Engineer: The target is a PIN domain-containing protein from Betaproteobacteria, possibly just one domain of it.

Target sequence: MRTPATALPTVILDTNAVLDWLVFRNPEFKPIAAAIVGGDLRWIATPWMREELDQVLTRGHLDAWLHDRADIDAHWSQHCTMQQAPAPAGPPGRLRCSDPDDQPFIDLARAAGARWLISRDRAVLKLARRLREHGVAVIPPGAWRPLVEAG

Starting minibinder sequence: MKFAEYLSEEFLEKAVKSGKKAFAKEGITFKNNEEFLEYVQKEAKKSDNGSSVKGQIFYLMSEVLKLLMKRQ

Backbone model:
């Protein structure tokens, strides 16, 4: 690994975080969004994660918030680096999540060496210490701060 | 979620109507907004009050319903 100042830290957003950003337009997401859009964070996802978002939006419960589906598509295509789901390296062991729908986010974070997994899901947060042992910080959207230069 | 408090009554009505339609596609209908509210509040509790994706949808709908019903 060379020049950490030029290597983009990687972030993974769970589905709620994407909804907060692109559907509900929650102001608490603004720092992360600015970092992703500005090219300071690499946002990664798998096709399964995009499909999960699409299924949520297609069910219709959030139609009142969906002013422009094409804008969501554009943000994803412009700012998300899509990756294939990692091949299973074996059982998840200490990183098994009690909610199996959250396991793909944890698996990608481990396999990709993500710096952050943005989630407020309590099943994911219960794994925060174990994920930190793998270099991954699990934090809710409102707690994320841009990196500050050391003096 | 505090952002719901500044939404217009027209938007709140649209959100409730859209929600009812979506639940109806899933085979779940409600006699009135009180039944709808009771249902989504119960489901939100099962999903840790919006911690999961499913729970967030239920919690959001419950907040929208409460605000609309207070204004009417």
């Amino acid at each position: 690994m060379r020049t950490p100042a030029t290597a983009l830290p990687t972030v993974i957003l769970d589905t709620n975080a994407v909804l907060d950003w692109l559907v509900f337009r929650n102001p608490e997401f603004k720092p992360i969004a600015a970092a992703i859009v500005g090219g300071d964070l690499r946002w990664i996802a798998t096709p399964w994660m995009r499909e999960e978002l699409d299924q949520v939006l297609t069910r219709g419960h959030l139609d009142a918030w969906l002013h422009d589906r094409a804008d969501i598509d554009a943000h994803w295509s412009q700012h998300c680096t899509m990756q294939q789901a990692p091949a299973p390296a074996g059982p998840p062991g200490r990183l098994r999540c009690s909610d199996p729908d959250d396991q793909p986010f944890i698996d990608l974070a481990r396999a990709a060496g993500a710096r952050w997994l943005i989630s407020r899901d309590r099943a994911v947060l219960k794994l925060a210490r174990r994920l930190r042992e793998h270099g991954v910080a699990v934090i809710p959207p409102g707690a994320w701060r841009p990196l500050v230069e050391a003096g | 979620m505090k952002f719901a408090e500044y939404l217009s009554e027209e938007f709140l009505e649209k959100a409730v109507k859209s929600g009812k339609k979506a639940f109806a596609k899933e085979g779940i209908t409600f006699k009135n907004n009180e039944e709808f509210l009771e249902y989504v509040q119960k489901e939100a509790k099962k999903s840790d009050n919006g911690s999961s994706v499913k729970g967030q949808i239920f919690y959001l709908m419950s907040e929208v319903l409460k605000l609309l019903m207070k204004r009417q």

Analyst: All structures and binding effects here are computed rather than measured, and they may be mistaken.

Engineer: The first trial is Ser18Pro, in the binder's second helix, where the serine only grazes the target's Gly60, Asp63 and Ala64. Does it reduce binding to the target?

Analyst: Yes, predicted binding falls sharply, and no reliable bound structure emerges. Proline lacks the backbone amide hydrogen that a helix needs, so it probably distorts this one. The starting design remains the template, the best design so far, on which each trial is built.

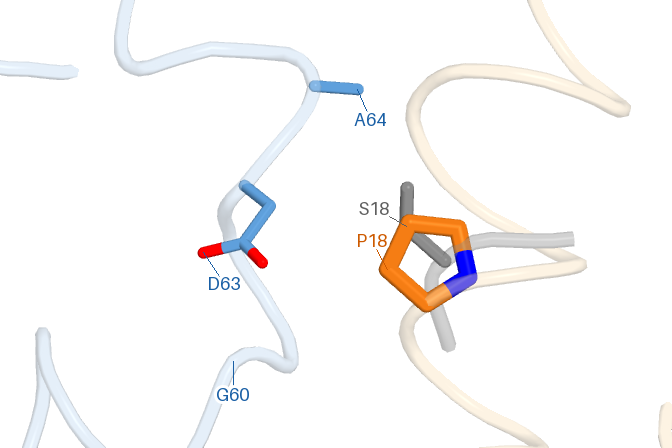
Ser18Pro laid onto the template's pose near target Gly60, Asp63 and Ala64, with the old side chain gray, the new one orange and target residues blue. Throughout, dashed lines are the polar contacts of just the one model drawn; the discussion ignores those that don't recur across predictions.

Engineer: Val53, in the binder's fourth helix, rests against target Thr15, Asn16 and Val56. Does Val53Ser hurt the binder's binding?

Analyst: Yes, it's predicted to hurt badly, leaving no trustworthy placement on the target. Serine is smaller and polar, so it likely leaves a nonpolar contact unfilled. We keep the valine.

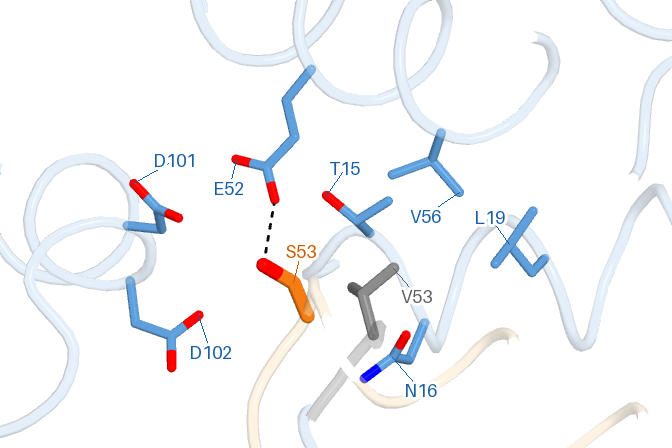
Val53Ser with target Thr15, Asn16, Leu19, Glu52 and Val56.

Engineer: In the same helix, Gln56 lies against target Asn16 and Phe24 and hydrogen-bonds to Asp20, while Leu60 meets target Phe24 and Trp65. Does Gln56Phe/Leu60His cost us anything in binding?

Analyst: No cost; predicted binding holds. The new phenylalanine touches target Asn16, Leu19, Asp20 and Phe24 without the hydrogen bond, and the histidine keeps only Phe24. Elsewhere, binder Phe3 reaches target Trp65 as binder Ala15 leaves it, and binder Tyr6 meets target Pro27 and hydrogen-bonds to the Phe24 backbone. Gains and losses may cancel, and neither mutation is kept.

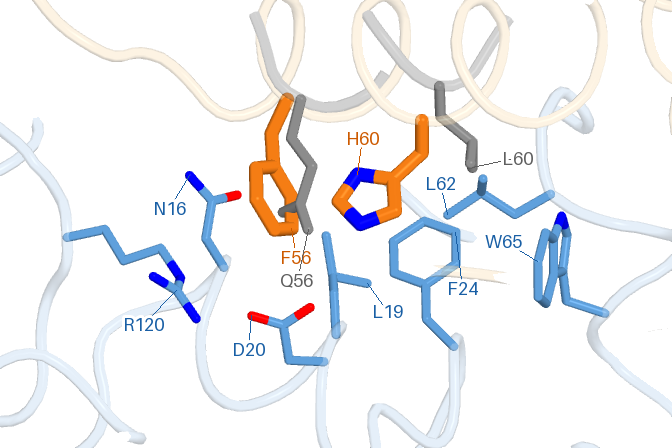
Gln56Phe/Leu60His with target Asn16, Leu19, Asp20, Phe24 and Trp65.

Engineer: Glu26, in the binder's second helix, forms a salt bridge with target Arg59. Would Glu26Gln hurt how this binder sticks?

Analyst: Yes, it's predicted to hurt a great deal, and the complex no longer models convincingly. Glutamine has nearly the same shape but no charge, which suggests that the negative charge facing Arg59 is what matters. The template stands.

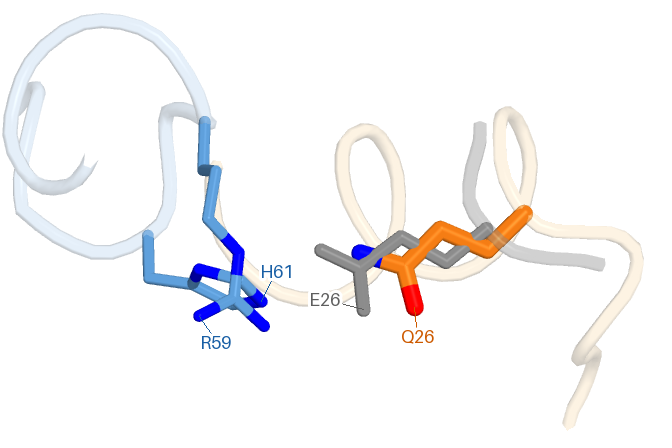
Glu26Gln laid onto the template's pose, with target Arg59 and His61.

Engineer: Binder Ala15, in the second helix, and Leu60 both touch target Trp65, and the leucine also touches Phe24. Does Ala15Ser/Leu60Ser reduce binding?

Analyst: Yes, the predicted drop is large, with no dependable binding geometry. Small polar side chains probably cover these aromatic rings poorly, though either mutation could be responsible. We drop both.

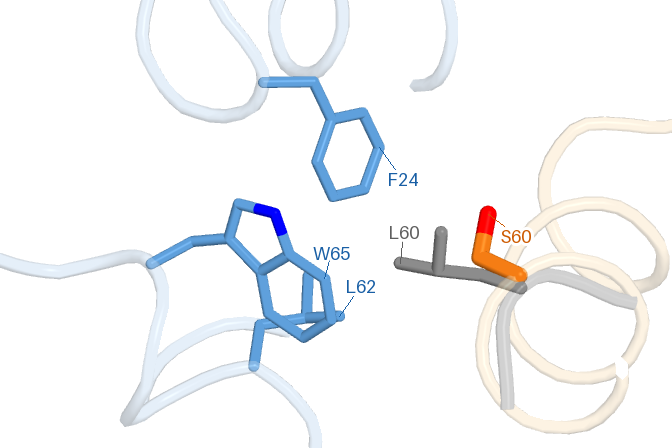
Leu60Ser laid onto the template's pose, with target Phe24, Leu62 and Trp65.

Engineer: Phe3, in the binder's first helix, sits against target Phe24, and binder Ser18 brushes target Gly60, Asp63 and Ala64. Does Phe3Met/Ser18Lys hurt binding?

Analyst: Yes, it hurts predicted binding severely, and the binder finds no clear placement. Methionine gives up an aromatic contact, and lysine may be too bulky so near the target, despite the acidic Asp63. The two effects can't be separated, and the template is unchanged.

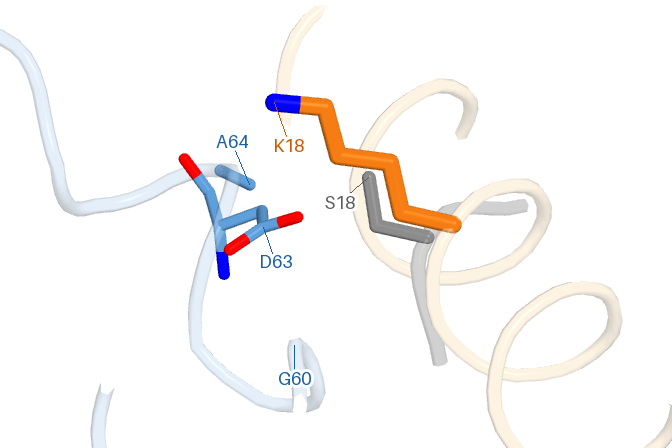
Ser18Lys laid onto the template's pose, with target Gly60, Asp63 and Ala64.

Engineer: Binder Ile28 is in a loop with no lasting target contact, and Val53 touches target Thr15, Asn16 and Val56. Does Ile28Val/Val53Leu cost us anything?

Analyst: No, it gains predicted binding, and this becomes the template. Leu53 keeps the valine's partners and also reaches target Glu52, while Val28 stays out of contact. A longer nonpolar side chain plausibly fills the site better, which fits the loss with serine, but the paired mutations leave the credit uncertain.

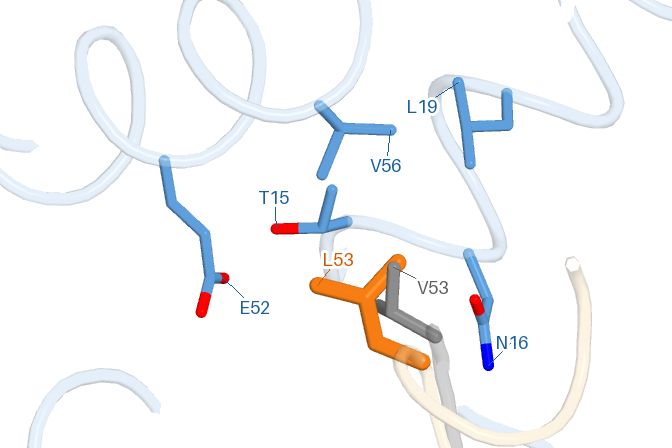
Val53Leu with target Thr15, Asn16, Leu19, Glu52 and Val56.

Engineer: Gly19, in the binder's second helix, has no regular contact with the target. Would Gly19Met hurt how the binder sticks?

Analyst: No, it should help, actually, and it joins the template. Met19 settles against target Trp65. Binder Ile57 shifts from target His61 to Leu19 and Val56, binder Ser51 picks up target Asp121, and binder Asp48 loses its salt bridge to target Arg122. The gain probably comes from covering more of the tryptophan, and methionine also favors a helix more than glycine does.

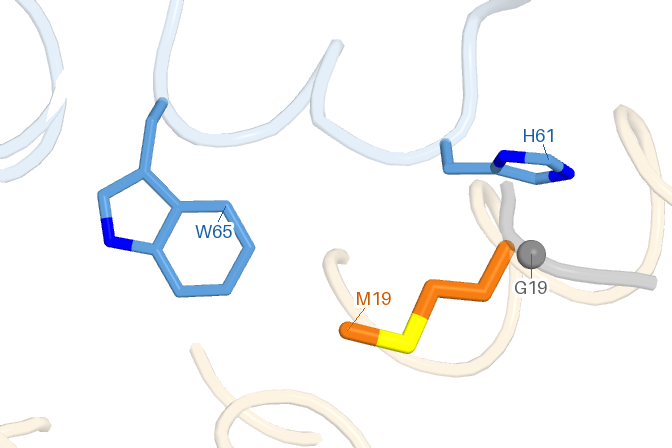
Gly19Met with target His61 and Trp65.

Engineer: Binder Phe3 now touches target Phe24 and Asn26. Binder Glu26 pairs with target Arg59 and hydrogen-bonds to His61. Does Phe3His/Glu26Lys reduce binding?

Analyst: Yes, it's predicted to reduce it greatly, with no credible complex. Lysine puts a positive charge opposite Arg59, and since merely neutralizing the glutamate is so damaging, that could suffice. The more polar histidine may add to the loss. Neither is carried forward.

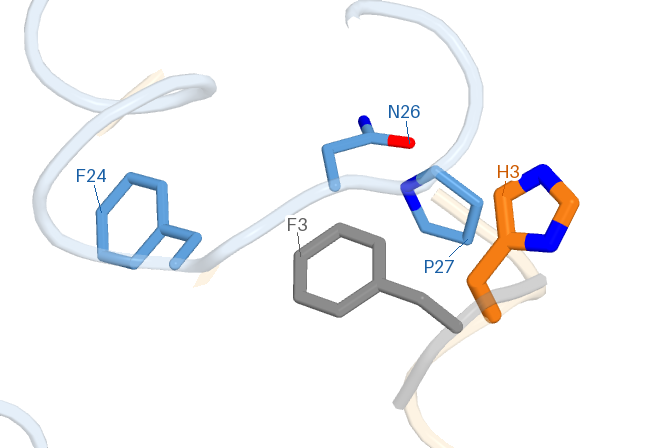
Phe3His laid onto the template's pose, with target Phe24, Asn26 and Pro27.

Engineer: Phe11, in the binder's second helix, lies on target Ala64 and Trp65, and Glu26 has its links to target Arg59 and His61. Does Phe11Tyr/Glu26Leu hurt binding?

Analyst: Yes, the model predicts heavy damage and can't place the binder with confidence. Leucine can form neither the salt bridge nor the side-chain hydrogen bond. That likely explains enough, so we learn little about tyrosine's extra hydroxyl. The template stays.

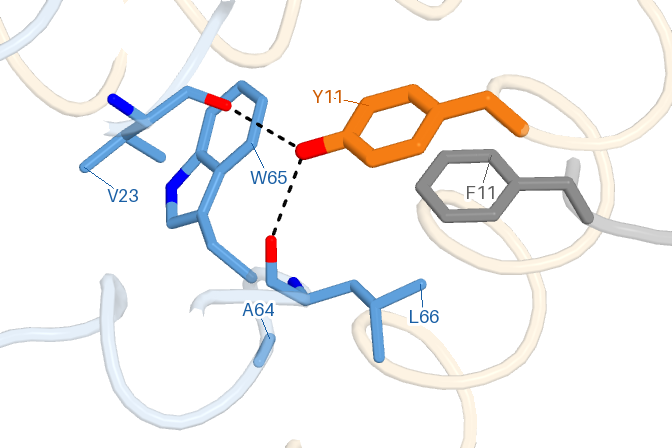
Phe11Tyr with target Val23, Ala64, Trp65 and Leu66.

Engineer: Binder Leu60 sits against target Phe24 and Trp65. Does Leu60Phe cost us anything in binding?

Analyst: No, predicted binding is about the same. Phenylalanine touches the same rings. Together with the histidine pair that holds and the serine pair that collapses, this suggests the position needs some bulk but is flexible about shape. With no clear gain, leucine stays.

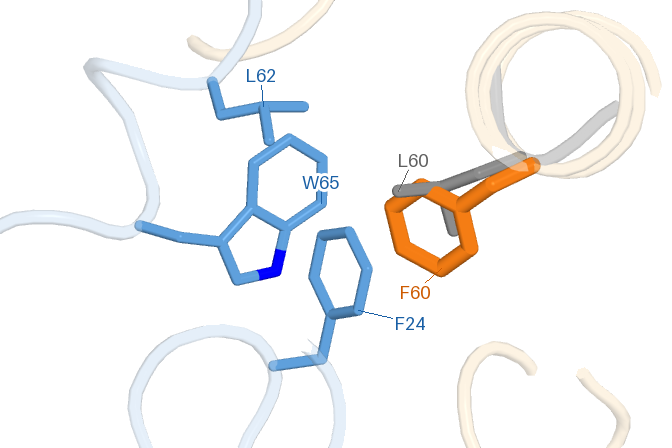
Leu60Phe with target Phe24, Leu62 and Trp65.

Engineer: Binder Phe11 covers target Ala64 and Trp65, and Asn49, in a binder loop, just skims target Arg122. Would Phe11Asp/Asn49Lys hurt how it sticks?

Analyst: Yes, it's predicted to hurt substantially. Neither new residue holds a contact with the target. Aspartate is a short, charged substitute for a ring on a nonpolar patch, and lysine may be repelled by Arg122. Either could contribute, and we keep neither.

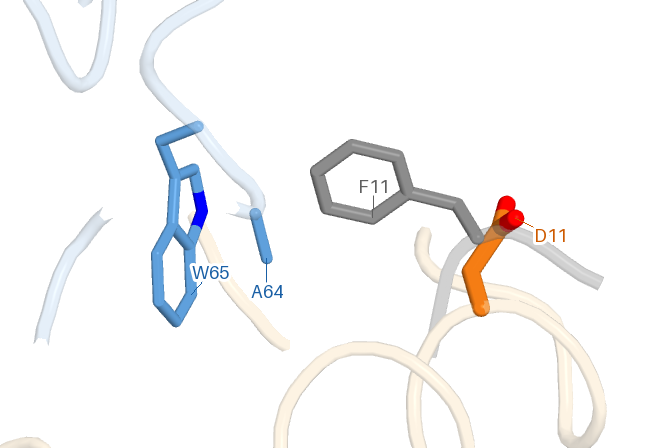
Phe11Asp with target Ala64 and Trp65.

Engineer: Ser51, in that binder loop, touches target Asp121 and Arg122 and hydrogen-bonds to the Arg122 backbone. Binder Glu26 engages target Arg59 and His61. Does Glu26Phe/Ser51Pro reduce binding?

Analyst: Yes, predicted binding drops steeply, and no convincing arrangement remains. Phenylalanine removes the charge facing Arg59, while proline removes serine's hydroxyl and stiffens the loop. The lost charge could account for it, so the proline's share is unknown. The template is unchanged.

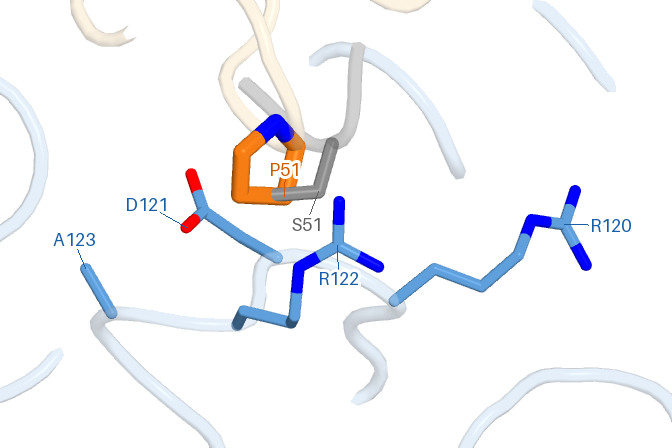
Ser51Pro laid onto the template's pose, with target Arg120, Asp121, Arg122 and Ala123.

Engineer: Take binder Phe11 alone, with its ring against target Ala64 and Trp65. Does Phe11Ile hurt binding?

Analyst: Yes, the predicted loss is large. Ile11 makes no stable target contact, binder Met19 comes off target Trp65, and binder Ser51 loses both target Asp121 and its hydrogen bond to the Arg122 backbone. Being hydrophobic is apparently not enough: the ring's reach and flat face may help seat the whole binder. Phenylalanine stays.

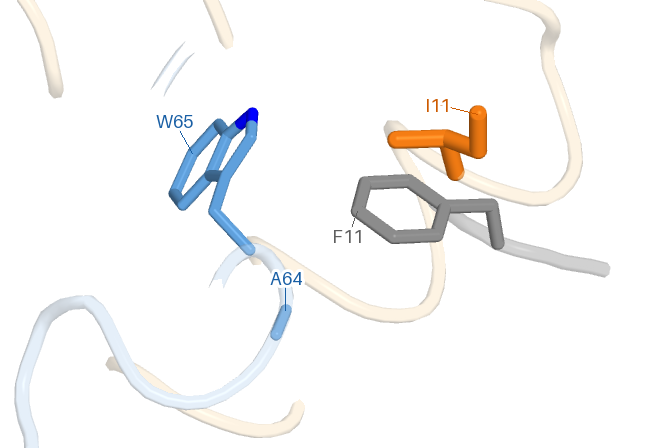
Phe11Ile with target Ala64 and Trp65.

Engineer: Binder Phe3 contacts target Phe24 and Asn26, and Ala22, in the binder's second helix, lies against target Gly60 and His61. Does Phe3Trp/Ala22Leu cost us anything?

Analyst: Yes, much of the predicted binding is lost, along with any reliable pose. Both side chains grow, so crowding is a plausible cause, particularly where alanine fits close to the target's glycine. We can't tell which mutation is responsible, and both are dropped.

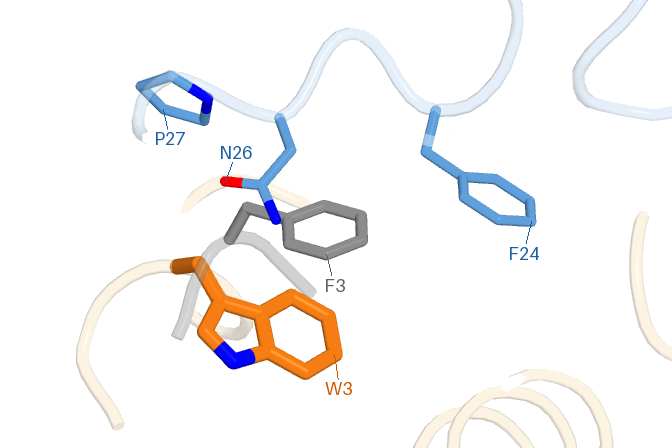
Phe3Trp laid onto the template's pose, with target Phe24, Asn26 and Pro27.

Engineer: Binder Ala4, in the first helix, and Ser47, in a loop, both lack persistent target contacts. Would Ala4Leu/Ser47Gln hurt how the binder sticks?

Analyst: No, it's predicted to help, and both enter the template. Leu4 only brushes target Trp65, and Gln47 still makes no consistent contact. Those contacts don't explain the gain, and neither mutation can be credited alone.

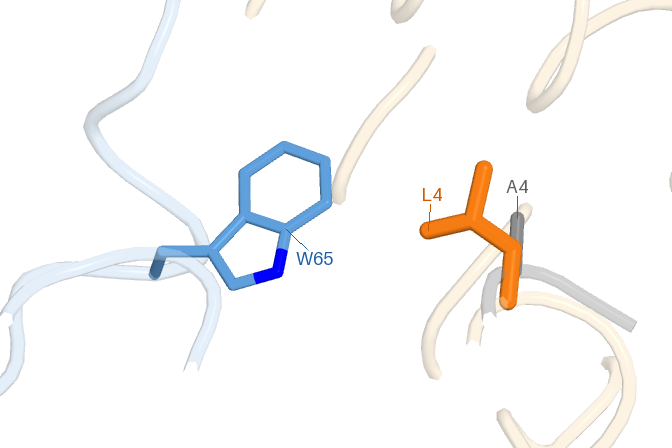
Ala4Leu with target Trp65.

Engineer: Phe23, in the binder's second helix, leans on target His61, while Glu43, in its third helix, has no sustained target contact. Does Phe23His/Glu43Gln reduce binding?

Analyst: No, predicted binding holds. His23 still meets target His61, and Gln43 stays clear of the target. A smaller, more polar ring seems adequate here, but without an improvement the template stands.

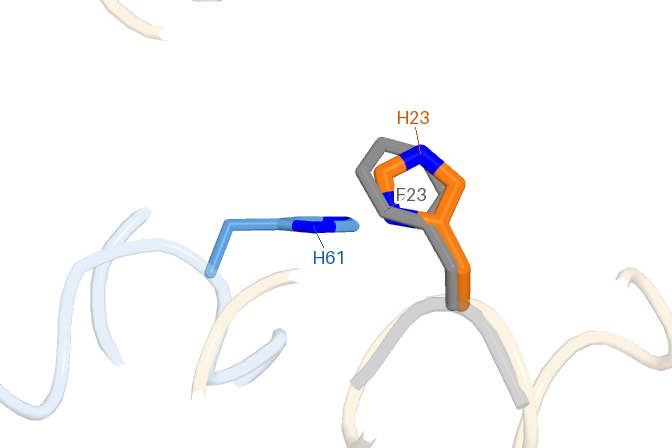
Phe23His with target His61.

Engineer: Which design comes out best overall?

Analyst: The template carrying Ala4Leu/Gly19Met/Ile28Val/Ser47Gln/Val53Leu. It is predicted to bind far better than the starting design, with a confidently modelled interface.

Final sequence: MKFLEYLSEEFLEKAVKSMKKAFAKEGVTFKNNEEFLEYVQKEAKKQDNGSSLKGQIFYLMSEVLKLLMKRQ

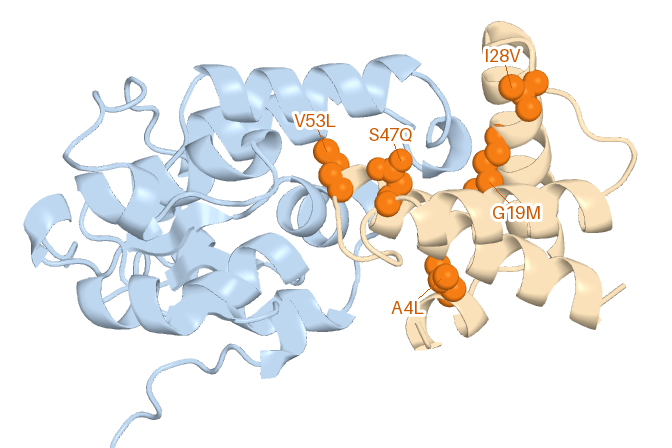
The final complex, with the target pale blue, the binder pale orange and the side chains that differ from the start as orange spheres.

Engineer: What does this target want from a binder?

Analyst: The predictions favor nonpolar cover over the target's Trp65, Ala64 and Phe24. On the binder, that means phenylalanine at 11, methionine at 19 and a bulky residue such as leucine or phenylalanine at 60, supported by Ala15 and Val64. Binder Phe3 covers target Phe24, although its replacements all come paired with other mutations, so its importance is less certain.

They also favor a negative charge at binder position 26, facing target Arg59, and a nonpolar side chain at 53 against target Thr15, Glu52 and Val56, with leucine in the best design. Near target Gly60 and His61, a small residue at binder 22 looks safest, and either phenylalanine or histidine seems to serve at 23. Binder Ser51 contributes a hydrogen bond to the target's Arg122 backbone.

The clearest things to avoid, on these predictions, are proline at binder position 18, serine at 53, trading the ring at 11 for isoleucine, and removing the charge at 26, even with a side chain as similar as glutamine.